# Mutating a minibinder against Akkermansia YncA

The target, the N-acyltransferase YncA from Akkermansia: MNMVEKIVFEPLADSHREAVIRIFNHYVMNGTAAFSDAELPESFYPHILERVKGYPAYAVVDCRTGEVVGFCFLSAYKPVPTFRETATVTYFIAPSHLGRGIGRMCLGRLEEDAVKQGIRHIIAEISSENEQSMSFHASQGFIHAGRLKNIGFKLGRTFDIVYMQKEIK

The starting 74-residue minibinder: GISTAIEVARERFRLDFGELEVELREALAESGGDVAPEATIDRLYDLYLKHRADFAGPLASVLPRETFARAVRA

Backbone model:
């Protein structure tokens, strides 16, 4: 049994547009891992690229098929100099490739780049419905920073936003 | 019109879109003031999308294009 997936990280580029939007929209329409309640159009993608400019940002590509199976990036916590050393982390993995350690590979790559860029703090915003994501981040050295109860409403139900943080060297 | 599209967005997101309304009116004027062409709607919608990304981040929630277009043309 082959337990290891071969993936590569490609810097986010225009060629990844269809796959990135499709993967994100899956999570928009299916659960609370994405907070938007309406699909993003593909025409939004250049604005994604602009917002992550200067930060680590990758498509996750399956080496065997050439298929984009996820994406991940850091982005500004807030666009003011006070927080220039703090970033928010985002990653979404295609459902067909969940449970294969890809999230850990994404975080490892993003942290490596973050250190080189002088980022000192990474923040994760997690739906209270996503216990696996909370356990994952805890296993990666994030600590619980707070929980805002019932502030999310999506799919006819409320959920909390859980904040977790990691200080990196 | 532009006012209608802004009000639809304000109601859905409970946000103030102040500077965006001015930018949309200027872009529409540069296009001759006619909201019928799809190209004009595409240009206005892209300005709206950029505004959303600038203030709410790279994975912002947005109005669907059809909703935006209908409001602009109303």

The target site combined a helical face (Ser43, Phe44, His47, Ile48, Arg51), a loop from Ser36 to Pro41, and an aromatic patch including Phe24 and Phe73. The binder met it mainly with helix 3 and the following loop.

All structures and binding outcomes here were computed, not measured. Each candidate was built from and compared with the reference, the best design up to that point.

## L49M and D54E

Binder Leu49 lay against target Ser43 and Phe44, and binder Asp54 formed a salt bridge with target Arg51, both from helix 3. For this binder, the pair was predicted to be roughly binding-neutral, and was not kept. Met49 preserved leucine's contacts while Glu54 only grazed Arg51, suggesting the bridge was dispensable.

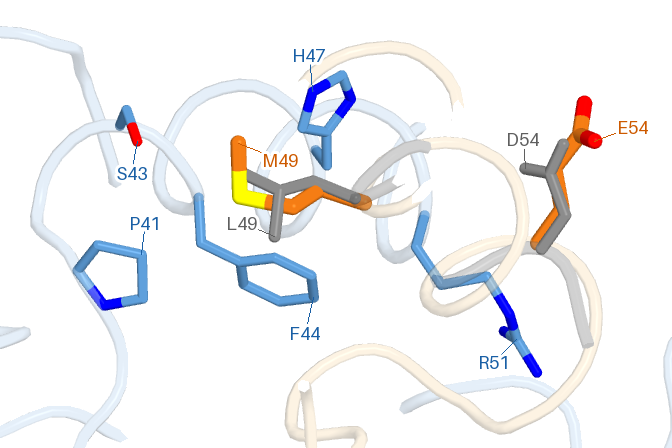
L49M and D54E near target Ser43, Phe44 and Arg51, with old side chains gray, new ones orange and target residues blue. Throughout, dashed lines are the polar contacts of just the one model drawn; the text counts only contacts that most of the models share.

## L49I, A53H and S61I

Besides Leu49, this candidate changed Ala53, which rested on target Phe44 and Arg51, and loop residue Ser61, hydrogen-bonded to target Ser36. Predicted binding dropped sharply, leaving no reliable pose. Crowding at 53 or the missing hydroxyl at 61 could have been responsible.

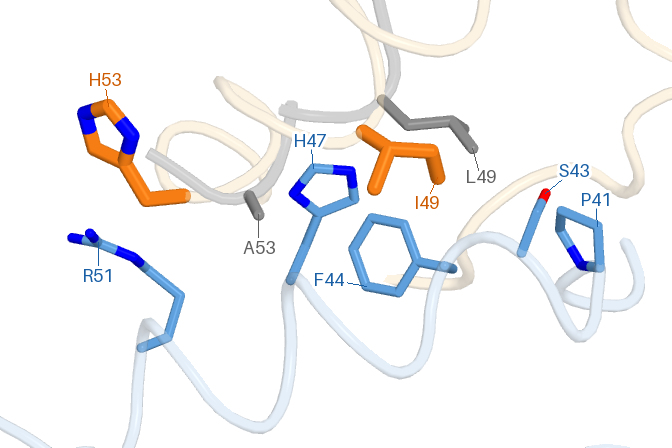
L49I and A53H overlaid on the reference pose, near target Phe44, His47 and Arg51.

## R12H and A53E

Binder Arg12, in helix 1, formed a salt bridge with target Asp37, while Ala53 sat against target Phe44 and Arg51. I'd call the pair a heavy loser for predicted binding. The complex could not be modelled confidently. Histidine is shorter than arginine and mostly uncharged, and glutamate may have been unwelcome beside Phe44.

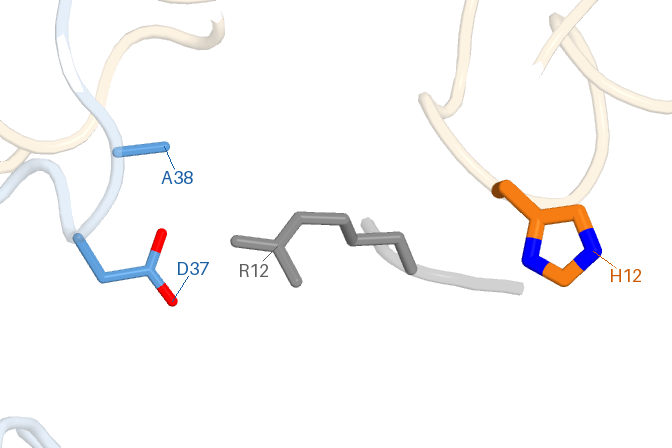
R12H overlaid on the reference pose, near target Asp37 and Ala38.

## R12K, D46G and K50A

Along with the Arg12 bridge, this candidate altered helix 3's hold on target His47, which Asp46 hydrogen-bonded and Lys50 leaned against. The computed verdict was strongly affinity-reducing, with no trustworthy pose. Lysine retained the charge at 12, but the side chains meeting His47 were stripped away, and glycine may have loosened the helix.

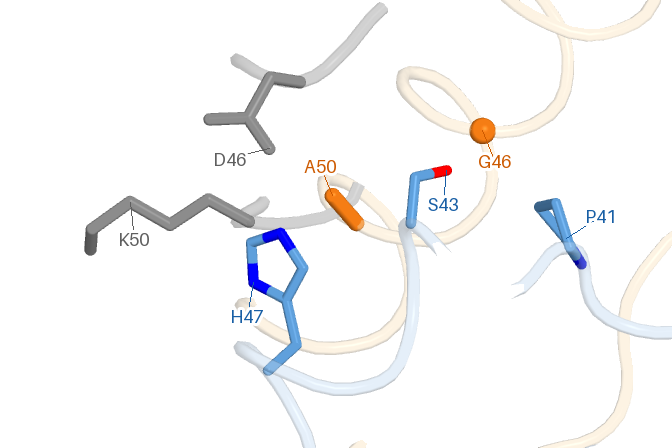
K50A and D46G near target Ser43 and His47.

## L49F, D54E and S61E

Binder Leu49, Asp54 and Ser61 touched target Phe44, Arg51 and Ser36, respectively. With these mutations, the modelled association seemed to deteriorate badly, and no dependable pose emerged. Since D54E had been tolerated alongside L49M, I would suspect the ring at 49, or a new negative charge near target Asp37.

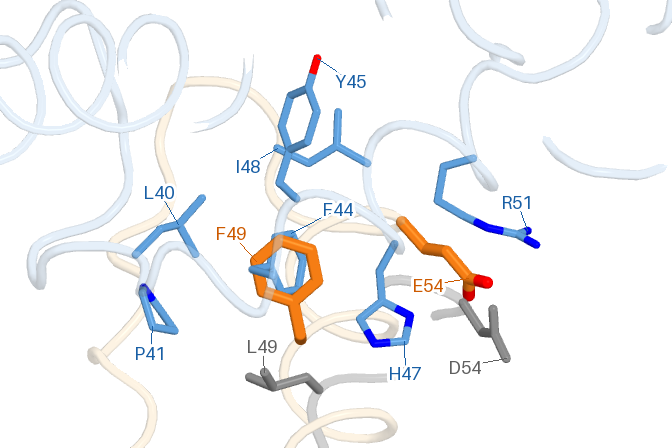
L49F and D54E overlaid on the reference pose, near target Phe44, His47 and Arg51.

## G57D and P58M

In the binder's loop, Gly57 brushed target Phe44 and Arg51, and Pro58 nestled against target Ile48, Arg51, Val52 and Phe73. The pair was predicted to hinder binding severely, and the binder's placement became uncertain. Glycine and proline have unusual backbone preferences, so replacing both may have reshaped the loop.

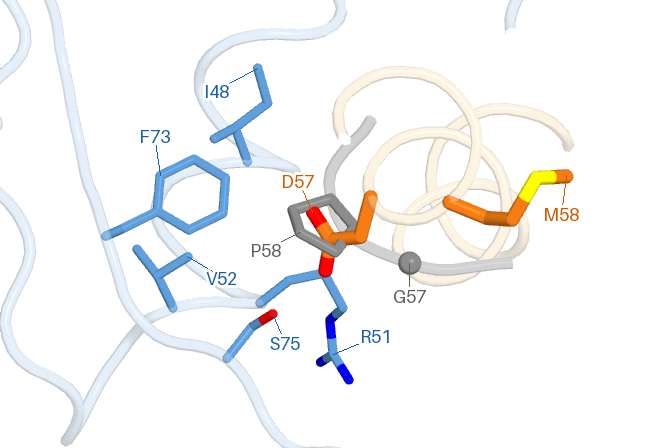
P58M and G57D overlaid on the reference pose, near target Ile48, Arg51, Val52 and Phe73.

## A60L and S61N

Further along that loop, Ala60 lightly touched target Leu40 and Phe44, and Ser61 bonded to target Ser36. Expected binding fell steeply, without a credible pose. Leucine may have been too large, or asparagine unable to reproduce serine's hydrogen-bond geometry.

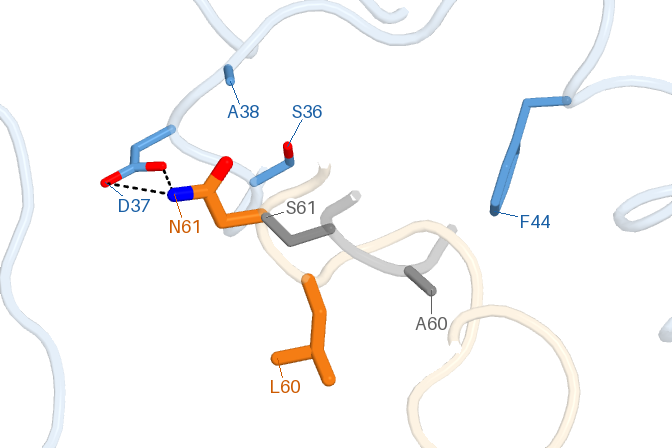
S61N and A60L near target Ser36, Asp37 and Phe44.

## A53S, D54S and L59K

Binder Ala53 and Asp54 both met target Arg51, while loop residue Leu59 lay against target Phe24 and Phe73. I'd rate this set a major loser in the prediction, which gave no secure pose. Burying lysine's charge among aromatic rings seemed the likeliest cost, although it was not tested alone.

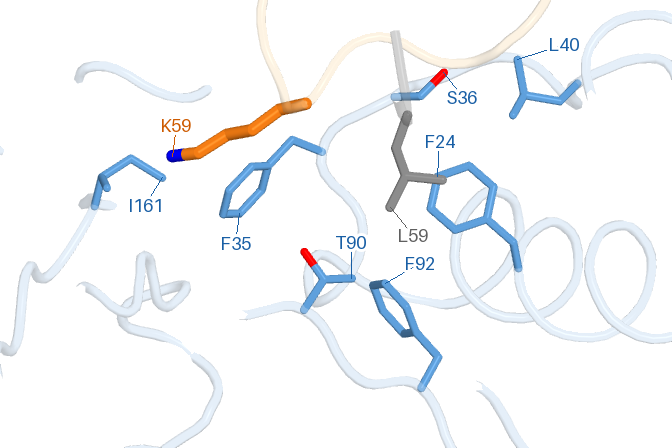
L59K overlaid on the reference pose, near target Phe24, Phe35 and Phe92.

## L49Q, A53V and T67Q

Binder Leu49 and Ala53 both covered target Phe44, whereas Thr67, in helix 4, had no lasting contact. The set was computed to be strongly affinity-reducing, with no convincing pose. Polar glutamine at 49 and branched valine at 53 may each have suited that ring poorly.

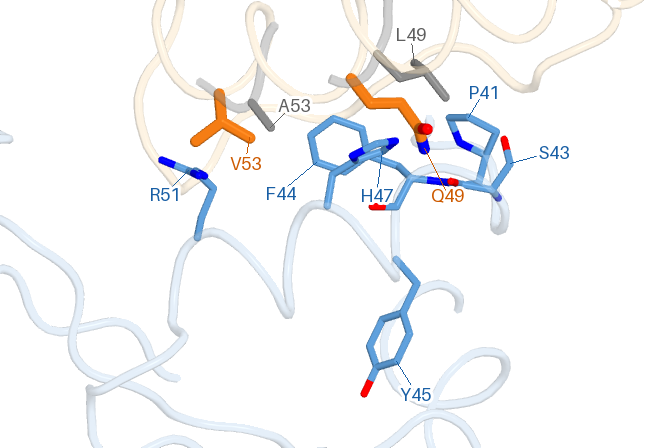
A53V and L49Q overlaid on the reference pose, near target Ser43, Phe44 and Arg51.

## P37N, R52M and A60P

Binder Pro37, in a loop, and Arg52, in helix 3, made no steady contact, and Ala60 just reached target Leu40 and Phe44. With these mutations, the predicted association improved greatly, and this candidate became the reference.

Pro60 packed against target Phe44 and made a backbone hydrogen bond to Ser36. Binder Ser61 gained a bond to target Asp37's backbone, Leu59 reached target Ile48, and Ala53 reached target His47. Meanwhile, the Asp54 bridge disappeared and Pro58 left target Ile48 and Val52. Proline may have fixed the loop in a favorable shape, but Asn37 and Met52, though without steady contacts, could have contributed through the fold.

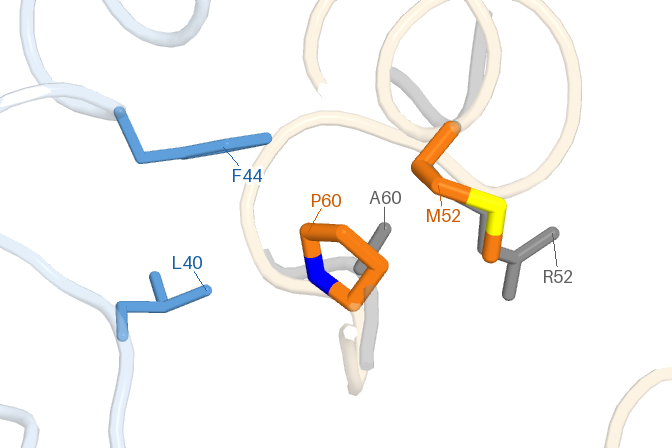
A60P and R52M near target Leu40 and Phe44.

## L49M, D54E and F55E

Binder Leu49 still lay on target Ser43 and Phe44, Asp54 now only skimmed target Arg51, and Phe55, in helix 3, had no steady contact. The set was predicted to hinder binding greatly. Met49 kept its partners, Glu54 had none, and Glu55 made a backbone hydrogen bond to target Arg51, as did Gly57. Binder Pro58 shifted from target Arg51 and Phe73 to Phe35. The other mutations had been neutral in the starting design, so I suspect Phe55 had supported the binder's loop.

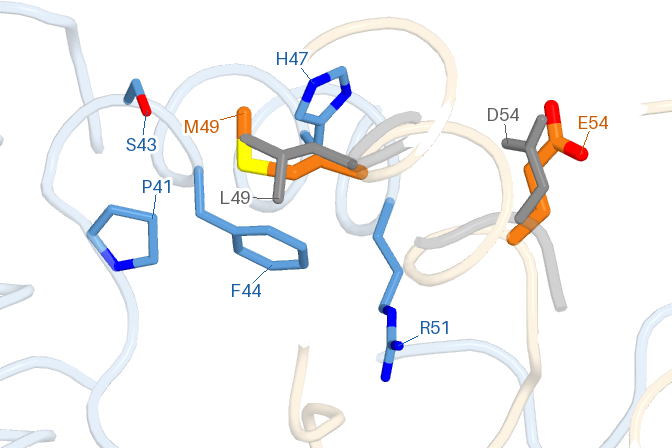
L49M and D54E near target Ser43, Phe44 and Arg51.

## F13H and D54E

Binder Phe13, in the loop after helix 1, had no steady target contact, and Asp54 grazed target Arg51. Predicted binding rose, and this candidate became the reference. His13 made no steady contact either, Glu54 still only grazed Arg51, and binder Ala53 stopped packing against that arginine. The contacts did not explain the gain.

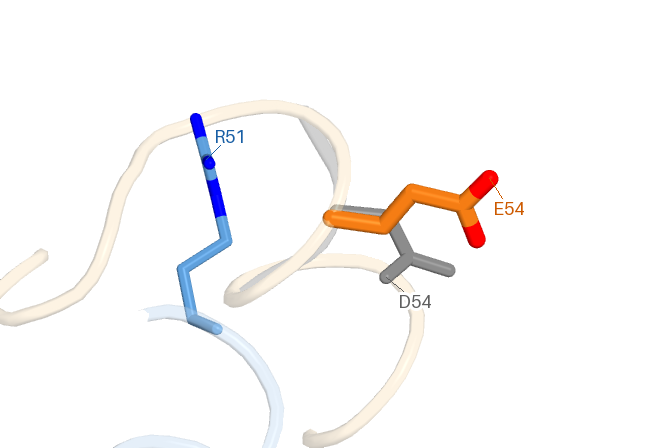
D54E beside target Arg51.

## A36D, A53V and R70A

Binder Ala53 now sat on target Phe44 and His47, with a backbone hydrogen bond to Arg51. Binder Ala36 (loop) and Arg70 (helix 4) had no persistent contacts. I'd call this set a loser for predicted binding, and it was not kept. Val53 preserved alanine's contacts and added packing against Arg51, while Asp36 and Ala70 stayed clear. Valine's weaker helix preference or the added negative charge might have mattered.

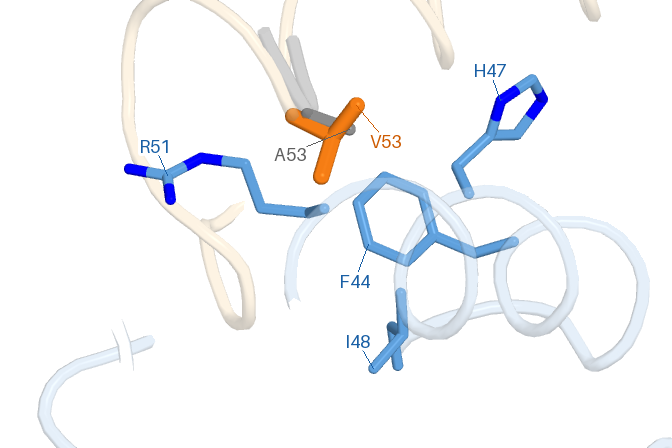
A53V near target Phe44, His47 and Arg51.

## E7A and L15R

Neither binder Glu7, in helix 1, nor Leu15, in the next loop, touched the target steadily. The pair came out as affinity-reducing in the prediction. The new residues also stayed clear, yet binder Pro58 again traded target Arg51 and Phe73 for Phe35, and Gly57 bonded to Arg51 through the backbone. Altered packing within the binder may have displaced that loop.

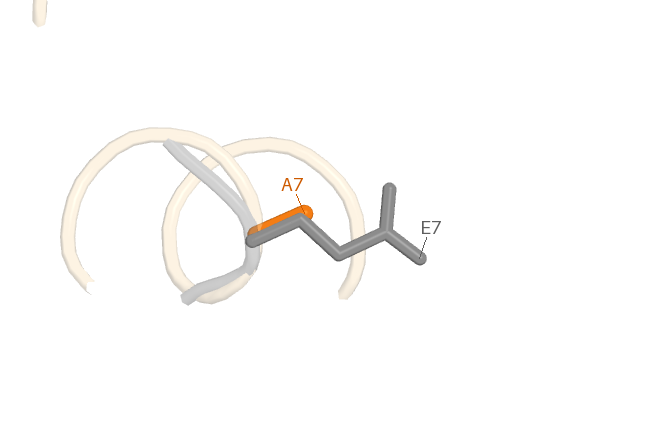
E7A, with no target residue close enough to be drawn.

## R12H, L49F and M52V

Binder Arg12 bridged to target Asp37, Leu49 lay on target Ser43 and Phe44, and Met52 brushed that same Phe44. With these mutations, the modelled association deteriorated sharply. His12 lost the bridge and Val52 made no steady contact. Phe49 spread onto target Pro41 and His47, but binder Tyr45 left Pro41, and Pro60 and Ser61 lost their hydrogen bonds to target Ser36. The extra packing apparently could not replace those polar anchors.

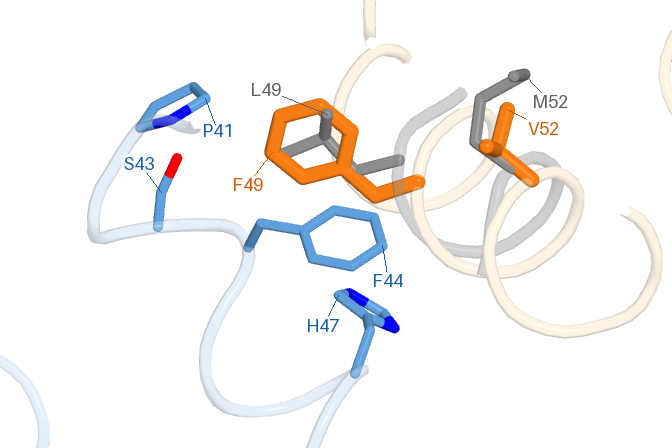
L49F and M52V near target Pro41, Phe44 and His47.

## Y45W, L49V and S61A

In helix 3, Tyr45 covered target Pro41 and Leu49 met target Ser43 and Phe44, while Ser61 hydrogen-bonded to target Ser36 and Asp37. The set was predicted to hinder binding severely, leaving the pose unresolved. Alanine removed the hydroxyl at 61, though tryptophan's bulk or valine's short reach could also have hurt.

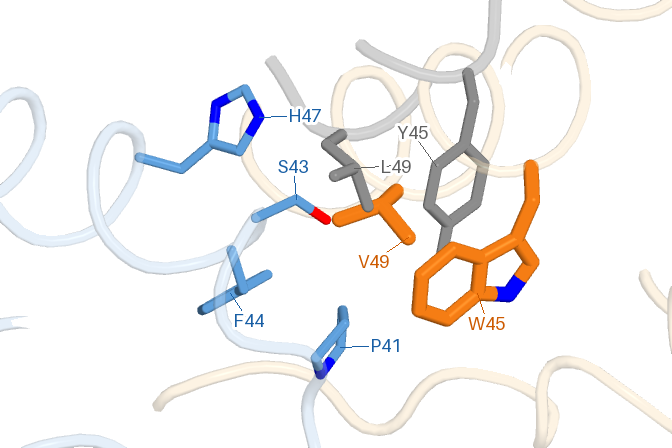
L49V and Y45W near target Pro41, Ser43 and Phe44.

## What this target wants from a binder

The best design carried F13H, P37N, R52M, D54E and A60P. It had a confidently modelled interface and far better predicted binding than the start.

Its sequence: GISTAIEVARERHRLDFGELEVELREALAESGGDVANEATIDRLYDLYLKHMAEFAGPLPSVLPRETFARAVRA

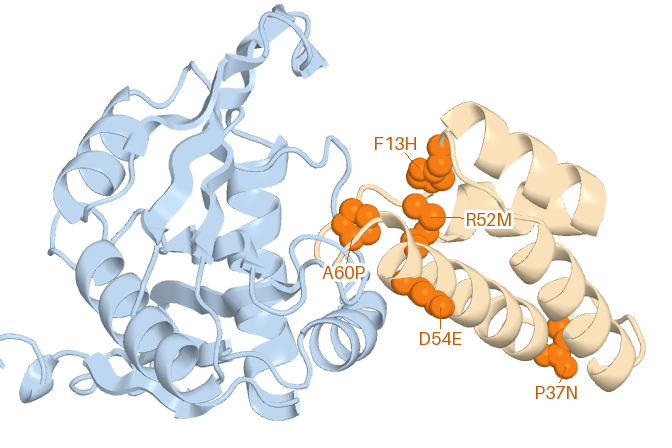
The final complex, with the target pale blue, the binder pale orange and the side chains that differ from the start as orange spheres.

The predictions favored a binder loop with Gly57 and Pro58 intact, hydrophobic Leu59 against target Phe24, Ile48 and Phe73, and Pro60 and Val62 against target Phe44. They favored polar anchors on the target's loop: Ser61 bonding to Ser36 and Asp37, and Arg12 pairing with Asp37. Along helix 3, they favored Tyr45 on target Pro41, Asp46 and Lys50 on target His47, and leucine (or possibly methionine) at 49 with alanine at 53 over target Phe44. A salt bridge to target Arg51 appeared unnecessary.

The predictions argued against charge at 59, aromatic or beta-branched residues at 49, and replacing Arg12, Ala53 or Ser61. Positions without target contacts, such as Phe55, also called for care. Because every candidate combined mutations, these preferences for individual positions remain inferences.